User: The target is a DUF5678 domain-containing protein from an unclassified Caudoviricetes virus, and the binder is a 68-residue minibinder.

Target: METIFKKERAYFEKKLPEFLKDHRNQIVAIEDEHVIGFFQSMDEALENLIYEMHKKPGTFIVQKVIPLEEELAVVTRVHF

Starting binder: QEFFEEFTEEDAEYFMENPEEGLEAAAKFGEDAFYQVRPILETPASSERSRRARARYIVDAFRRYLEQ

Backbone model:
Amino acid sequence: METIFKKERAYFEKKLPEFLKDHRNQIVAIEDEHVIGFFQSMDEALENLIYEMHKKPGTFIVQKVIPLEEELAVVTRVHF
Amino acid sequence: QEFFEEFTEEDAEYFMENPEEGLEAAAKFGEDAFYQVRPILETPASSERSRRARARYIVDAFRRYLEQ
Repeated sequence: METIFKKERAYFEKKLPEFLKDHRNQIVAIEDEHVIGFFQSMDEALENLIYEMHKKPGTFIVQKVIPLEEELAVVTRVHF
Repeated sequence: QEFFEEFTEEDAEYFMENPEEGLEAAAKFGEDAFYQVRPILETPASSERSRRARARYIVDAFRRYLEQ
């Protein structure tokens, strides 16, 4: 289908207030519309997902659990 | 003869060393691509094994966006 990871991103945004309660600043991995794990760092997440769990890159997203306003501030800060 | 651009691990390594260029490239595919790639590029990998895992993810993500 058309837009890659849009379903997964929408799920992340919907669940983010819940994730922020206990997983702030962690990395969440999402496949389809369910959490496959929480990790302390991006390195831990990708090594675990790819090397240990044998997930295929491109079937999951990894996102930092931070408030959306903090994520948007980063996006708008670094541009020319 | 086929003229074909393909995103490779070498390209992903370049973006990891030049994250602003990687983010700019992702942004050309749209907001979703930017959000997908940014957390992977915002911090350096802590080891060669981790760097390779990031590169594999970046290659696959960009190839999927290019083929869309």

The site mixes greasy side chains with charges and exposed backbone. How does a binder cover it without stranding polar groups?

Expert: It has to replace the water it displaces with suitable partners, here mainly from helices 3 and 4. All structures and binding outcomes come from modelling, not measurement. Each variant is compared with the parent, the best design so far.

User: Binder Ile40 in helix 3 touches target Met42 and Val62, and loop residue Ser46 hydrogen-bonds to target Asp43. True or false: p.Ile40Leu/p.Ser46Arg binds less tightly than the parent.

Expert: True, it is predicted to bind far less tightly. Leu40 trades target Val62 for Leu46. Arg46 gains a salt bridge to target Glu47 but loses serine's side-chain bond to Asp43. That short bond may matter more, though either mutation could be responsible.

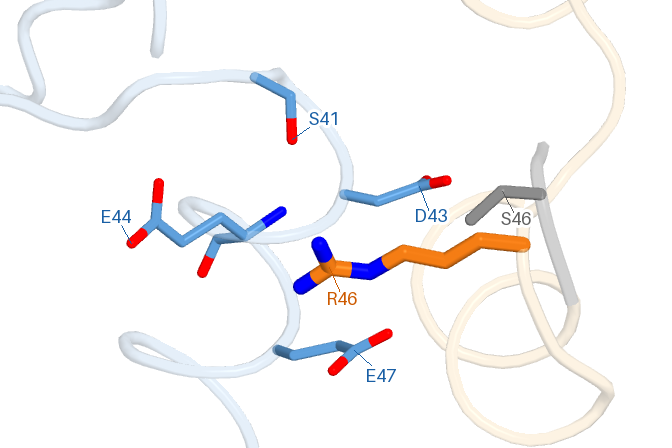
Binder p.Ser46Arg near target Asp43 and Glu47, with the old side chain gray, the new one orange and target residues blue. Throughout, dashed lines are the polar contacts of just the one model drawn; only those that persist from model to model count as bonds in the text.

User: Binder Arg38 pairs with target Glu71, Ser50 bonds to Glu47, and Arg64 to Gly58's backbone. True or false: p.Arg38Lys/p.Ser50His/p.Arg64Trp makes a weaker binder.

Expert: True, it becomes weaker in the model. His50 keeps its bond, but Lys38 forms no salt bridge and Trp64 moves to target Thr3 and Phe5. The packing probably fails to repay the lost polar contacts.

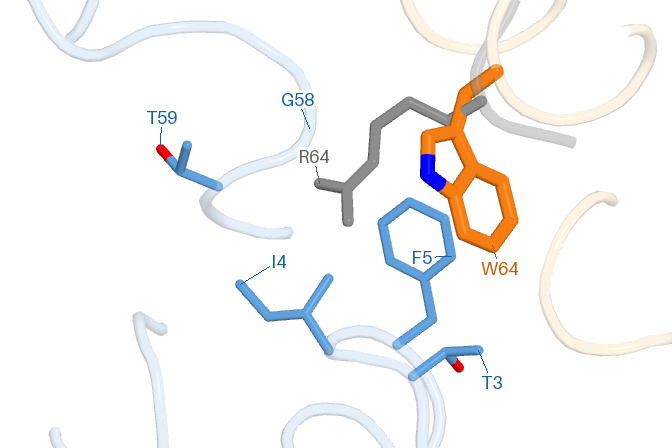
Binder p.Arg64Trp near target Thr3, Phe5 and Gly58.

User: In helix 4, Tyr57 touches target Leu46, Pro57 and Phe60, bonding to Phe60's backbone, while Asp60 touches Pro57. Is p.Tyr57Gln/p.Asp60Asn an upgrade?

Expert: Yes, a predicted upgrade, and it becomes the parent. Gln57 bonds to the backbones of both target Gly58 and Phe60, while Asn60 stays on Pro57. An amide can donate and accept hydrogen bonds, which plausibly suits this exposed backbone, though Asn60 may contribute.

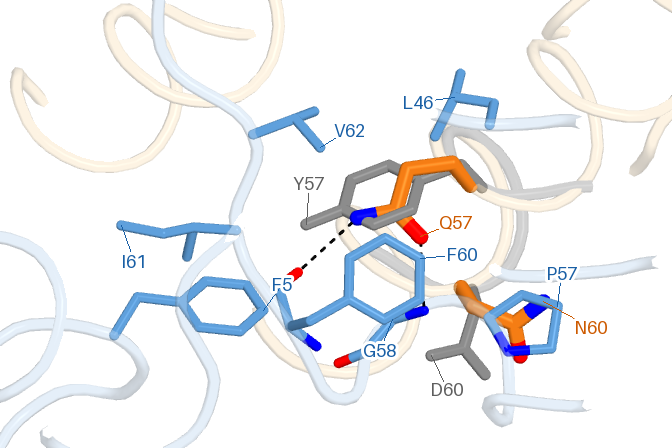
Binder p.Tyr57Gln/p.Asp60Asn near target Pro57, Gly58 and Phe60.

User: Binder Phe29 has no steady contact, Arg54 pairs with target Asp43 beside Met42 and Leu46, and Arg56 touches Pro57. Would p.Phe29Leu/p.Arg54Tyr/p.Arg56Asp strengthen binding?

Expert: No, it is expected to weaken. Tyr54 replaces the salt bridge with hydrogen bonds to target Asp43, Asp56 stays on Pro57, and Leu29 remains uninvolved. Removing two positive charges near an acidic surface may cost something.

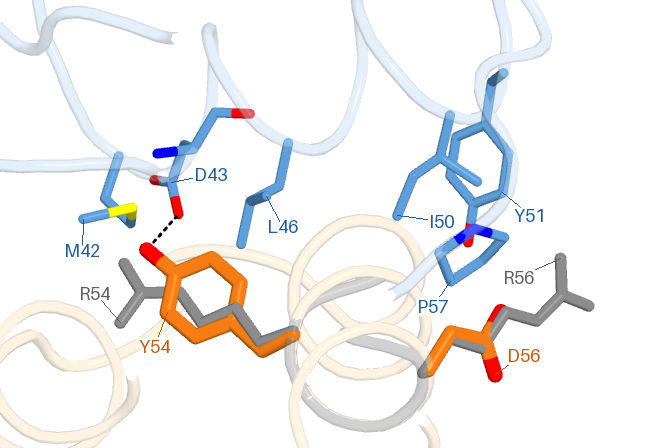
Binder p.Arg54Tyr/p.Arg56Asp near target Asp43, Leu46 and Pro57.

User: Binder Tyr35 lies against target Arg9, Glu71 and Val75, Pro39 grazes Gln63, Glu42 pairs with Lys64, and Asn60 touches Pro57. True or false: p.Tyr35Asn/p.Pro39Gln/p.Glu42Gly/p.Asn60Glu binds less tightly.

Expert: True, according to the prediction. Gln39 reaches target Lys64's backbone and Glu60 retains Pro57, but Gly42 loses the salt bridge and Asn35 only bonds to Gln63. Losing both the ring's packing and an ion pair may explain it.

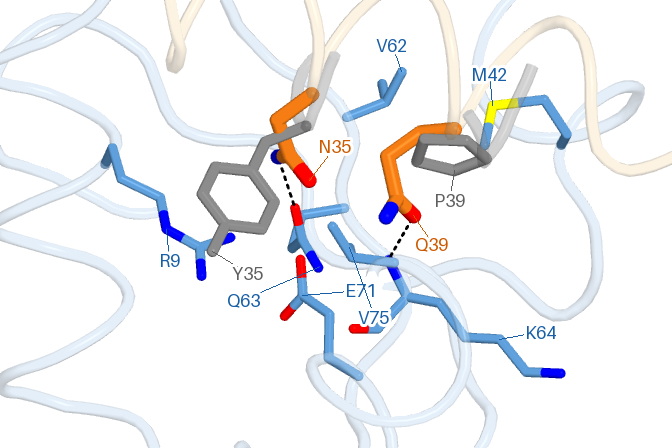
Binder p.Tyr35Asn/p.Pro39Gln near target Arg9, Gln63, Lys64 and Val75.

User: Take binder Tyr35 and Pro39 again, with Arg54, the partner of target Asp43. True or false: p.Tyr35Asn/p.Pro39Gln/p.Arg54Tyr makes a weaker binder.

Expert: True, modelled binding weakens. The new side chains repeat their earlier contacts, and binder Phe34 again leaves target Val75. Asn35 is a suspect, offering target Arg9 neither a ring nor an opposite charge.

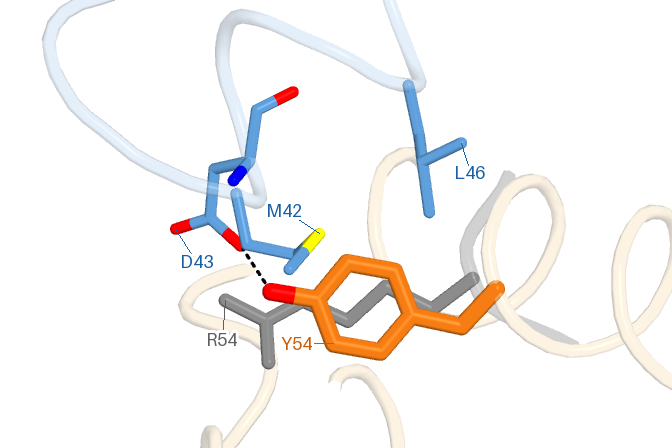
Binder p.Arg54Tyr near target Met42, Asp43 and Leu46.

User: Binder Glu42 pairs with target Lys64, Arg56 touches Pro57, and Tyr65 covers Ile4 and Phe5. Is p.Glu42Gly/p.Arg56Asp/p.Tyr65Ala an upgrade?

Expert: No, it is a large predicted downgrade. Asp56 retains Pro57, but Gly42 and Ala65 make no steady contact. Glycine may also loosen helix 3. Gly42 and Asp56 each appear in another weaker variant, although neither is isolated.

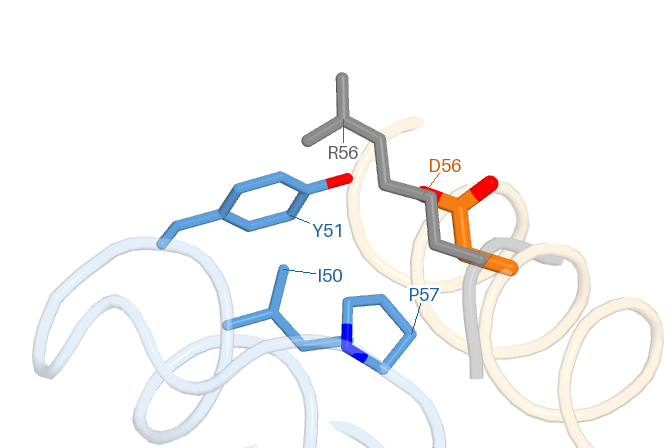
Binder p.Arg56Asp near target Tyr51 and Pro57.

User: Binder Leu23 has no steady contact, Tyr35 touches target Arg9, Glu71 and Val75, Arg38 pairs with Glu71, and Gln68 touches Ile4. Would p.Leu23Ala/p.Tyr35Leu/p.Arg38Glu/p.Gln68Trp strengthen binding?

Expert: No, it would weaken, the model suggests. Trp68 adds target Thr3 and Ala23 stays uninvolved, but Leu35 loses Arg9 and Val75. Glu38 gives up the salt bridge, and an acid is probably a poor neighbor for target Glu71.

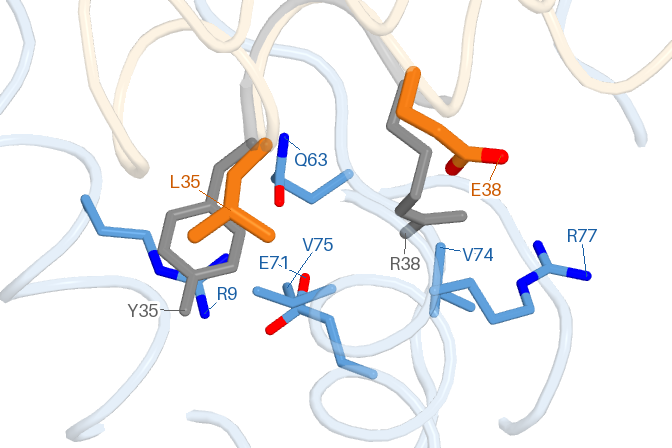
Binder p.Tyr35Leu/p.Arg38Glu near target Arg9, Glu71 and Val75.

User: Around helix 3's start, Gly30 and Ala33 lack steady contacts and Asp32 pairs with target Lys6. Binder Asn60 touches Pro57. True or false: p.Gly30Ser/p.Asp32Gly/p.Ala33Leu/p.Asn60Glu binds less tightly.

Expert: False, it is predicted to bind more tightly and becomes the parent. Ser30 meets target Thr3, Leu33 meets Ile4, Gly32 brushes Ile4 and Phe5, and Glu60 stays on Pro57. A closer fit against the target's N-terminal loop may outweigh the lost salt bridge.

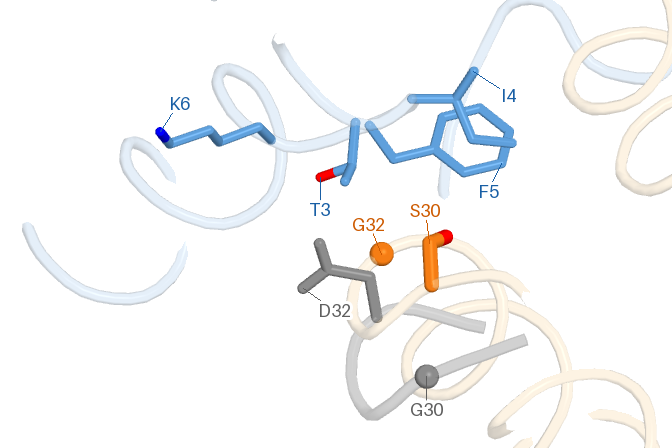
Binder p.Asp32Gly/p.Gly30Ser near target Thr3, Ile4, Phe5 and Lys6.

User: Binder Ser30 and Leu33 now touch target Thr3 and Ile4. True or false: p.Ser30Leu/p.Leu33Ile makes a weaker binder.

Expert: True, it is predicted to be far weaker, and the model cannot place it reliably. Extra bulk at 30 or branching near the backbone at 33 might spoil the fit, but there are no dependable contacts to check.

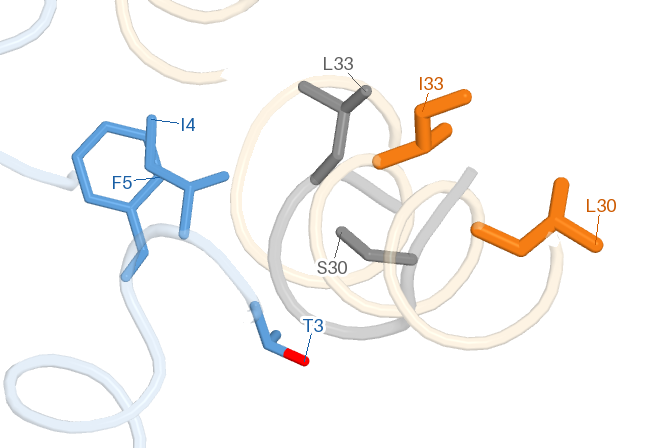
Binder p.Ser30Leu/p.Leu33Ile near target Thr3, Ile4 and Phe5.

User: Glu17 in helix 1 has no steady contact, and Pro39 touches target Met42. Is p.Glu17Asp/p.Pro39Gln an upgrade?

Expert: No, it is a sideways move in the prediction. Asp17 stays uninvolved. Gln39 touches target Gln63 and bonds to Lys64's backbone, but binder Ile40 loses packing and Tyr35 a backbone bond, so the changes may cancel.

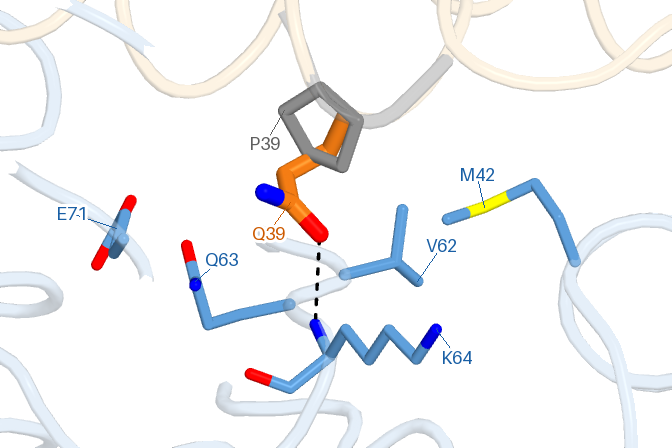
Binder p.Pro39Gln near target Met42, Gln63 and Lys64.

User: Binder Phe34 touches target Val75, and Arg49 pairs with Glu47 while lying against Tyr51. Would p.Phe34Asp/p.Arg49Tyr strengthen binding?

Expert: No, computed binding stays about the same. Asp34 loses contact, while Tyr49 rests on target Glu47 and Tyr51 and keeps the backbone bond to Tyr51. The lost contacts may be dispensable, or the new ring may compensate.

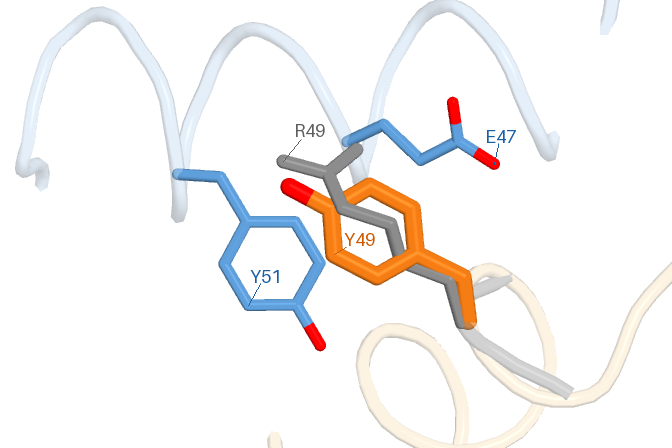
Binder p.Arg49Tyr near target Glu47 and Tyr51.

User: Binder Pro39 touches target Met42, Arg54 pairs with Asp43, and Tyr65 touches Ile4. True or false: p.Pro39Gln/p.Arg54Tyr/p.Tyr65Ala binds less tightly.

Expert: False, predicted binding tightens, making this the parent. Gln39 bonds to target Lys64's backbone and Ala65 still reaches Ile4. Tyr54 lies against target Met42 and Leu46 and bonds to Asp43's side chain and backbone, plausibly suiting a patch both greasy and polar. All three also appear in weaker variants, so context evidently matters.

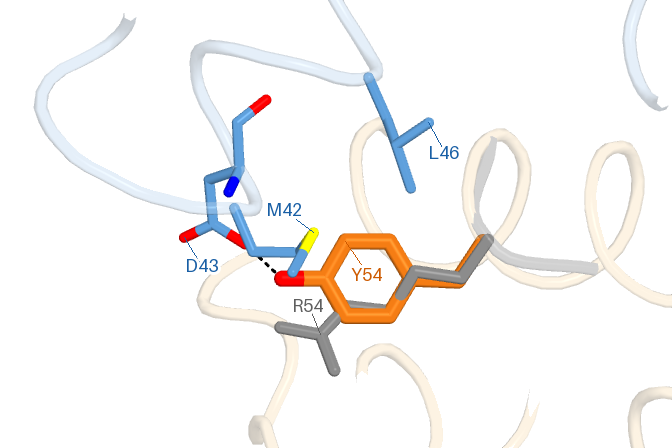
Binder p.Arg54Tyr beside target Met42, Asp43 and Leu46.

User: Glu31 in helix 3 has no steady contact, and loop residue Ala45 grazes target Asp43. True or false: p.Glu31Pro/p.Ala45Pro makes a weaker binder.

Expert: False, its predicted binding barely shifts. Pro31 makes no steady contact and Pro45 only grazes Asp43. Helix starts and loops often accommodate proline, which may explain the tolerance.

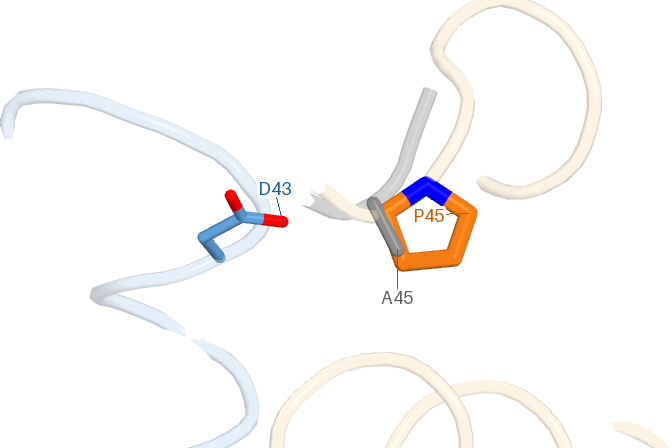
Binder p.Ala45Pro near target Asp43.

User: Besides Glu31, consider binder Tyr35 on target Arg9 and Val75, Tyr54 on Met42, Asp43 and Leu46, and Ala61 on Phe5. Is p.Glu31Pro/p.Tyr35Asp/p.Tyr54Lys/p.Ala61Leu an upgrade?

Expert: No, the model calls it a sideways move. Asp35 pairs with target Arg9 but sits near the like-charged Glu71, and Lys54 pairs with Asp43. Pro31 grazes Thr3 and Leu61 stays on Phe5. Salt bridges seem able to stand in for the rings here.

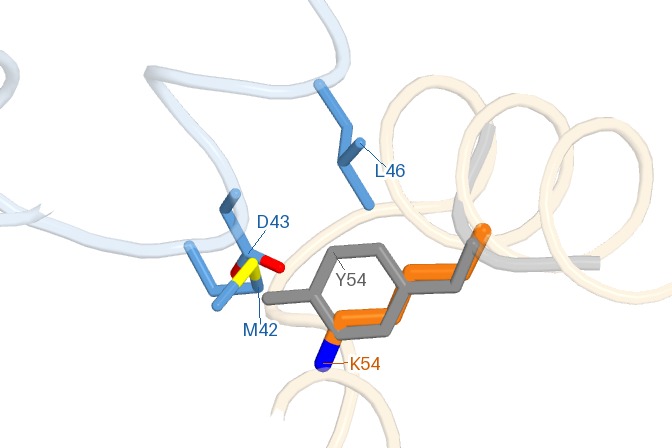
Binder p.Tyr54Lys near target Met42, Asp43 and Leu46.

User: Binder Glu31 lacks steady contact, Ala45 grazes target Asp43, and Ala61 touches Phe5. Would p.Glu31Pro/p.Ala45Pro/p.Ala61Leu strengthen binding?

Expert: No, it is expected to weaken. The prolines barely reach the target and Leu61 keeps Phe5, while binder Tyr35 loses target Arg9 and Tyr54 its bond to Asp43's backbone. Since the prolines alone are neutral, leucine's bulk may shift the fit here, though the preceding variant accommodates it.

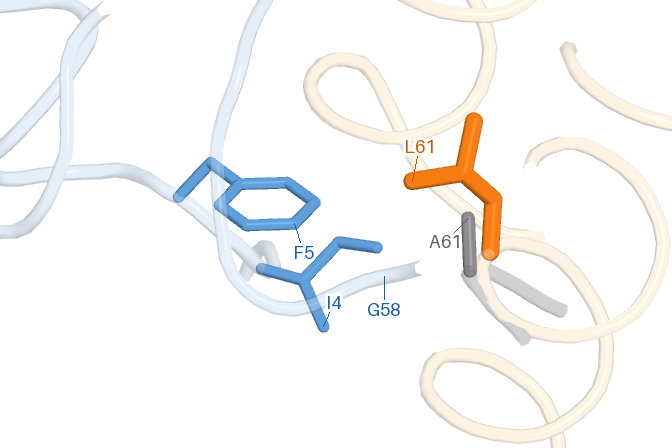
Binder p.Ala61Leu near target Ile4, Phe5 and Gly58.

User: Which design comes out best?

Expert: The current parent, predicted with a confident interface to bind far better than the start. It carries p.Gly30Ser/p.Asp32Gly/p.Ala33Leu/p.Pro39Gln/p.Arg54Tyr/p.Tyr57Gln/p.Asp60Glu/p.Tyr65Ala.

Its sequence: QEFFEEFTEEDAEYFMENPEEGLEAAAKFSEGLFYQVRQILETPASSERSRRAYARQIVEAFRRALEQ

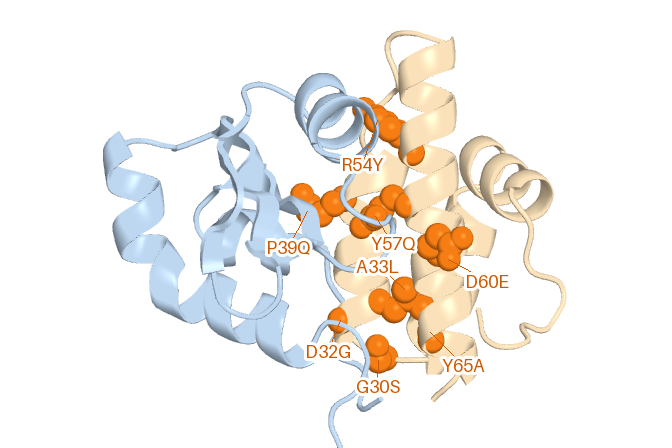
The final complex, with the target pale blue, the binder pale orange and side chains differing from the start as orange spheres.

User: What does this target want from a binder?

Expert: The predictions favor side chains that pack and hydrogen-bond together, though grouped mutations leave individual credit uncertain. Binder Tyr54 covers target Met42 and Leu46 while bonding to Asp43, and Gln57 satisfies the backbone at target Gly58 and Phe60. Binder Gln36, Gln39 and Arg64 bond to further target backbone.

Small hydroxyl side chains at binder 46 and 50 suit target Asp43 and Glu47, and arginine at 38 suits Glu71. Binder 35 appears to need a ring or an acid for target Arg9. Against the target's N-terminal loop, the predictions favor compact residues at binder 30, 32 and 61.

They argue against asparagine or leucine at binder 35, replacing Arg38, glycine at 42, aspartate at 56, and the pairings p.Ile40Leu/p.Ser46Arg and p.Ser30Leu/p.Leu33Ile.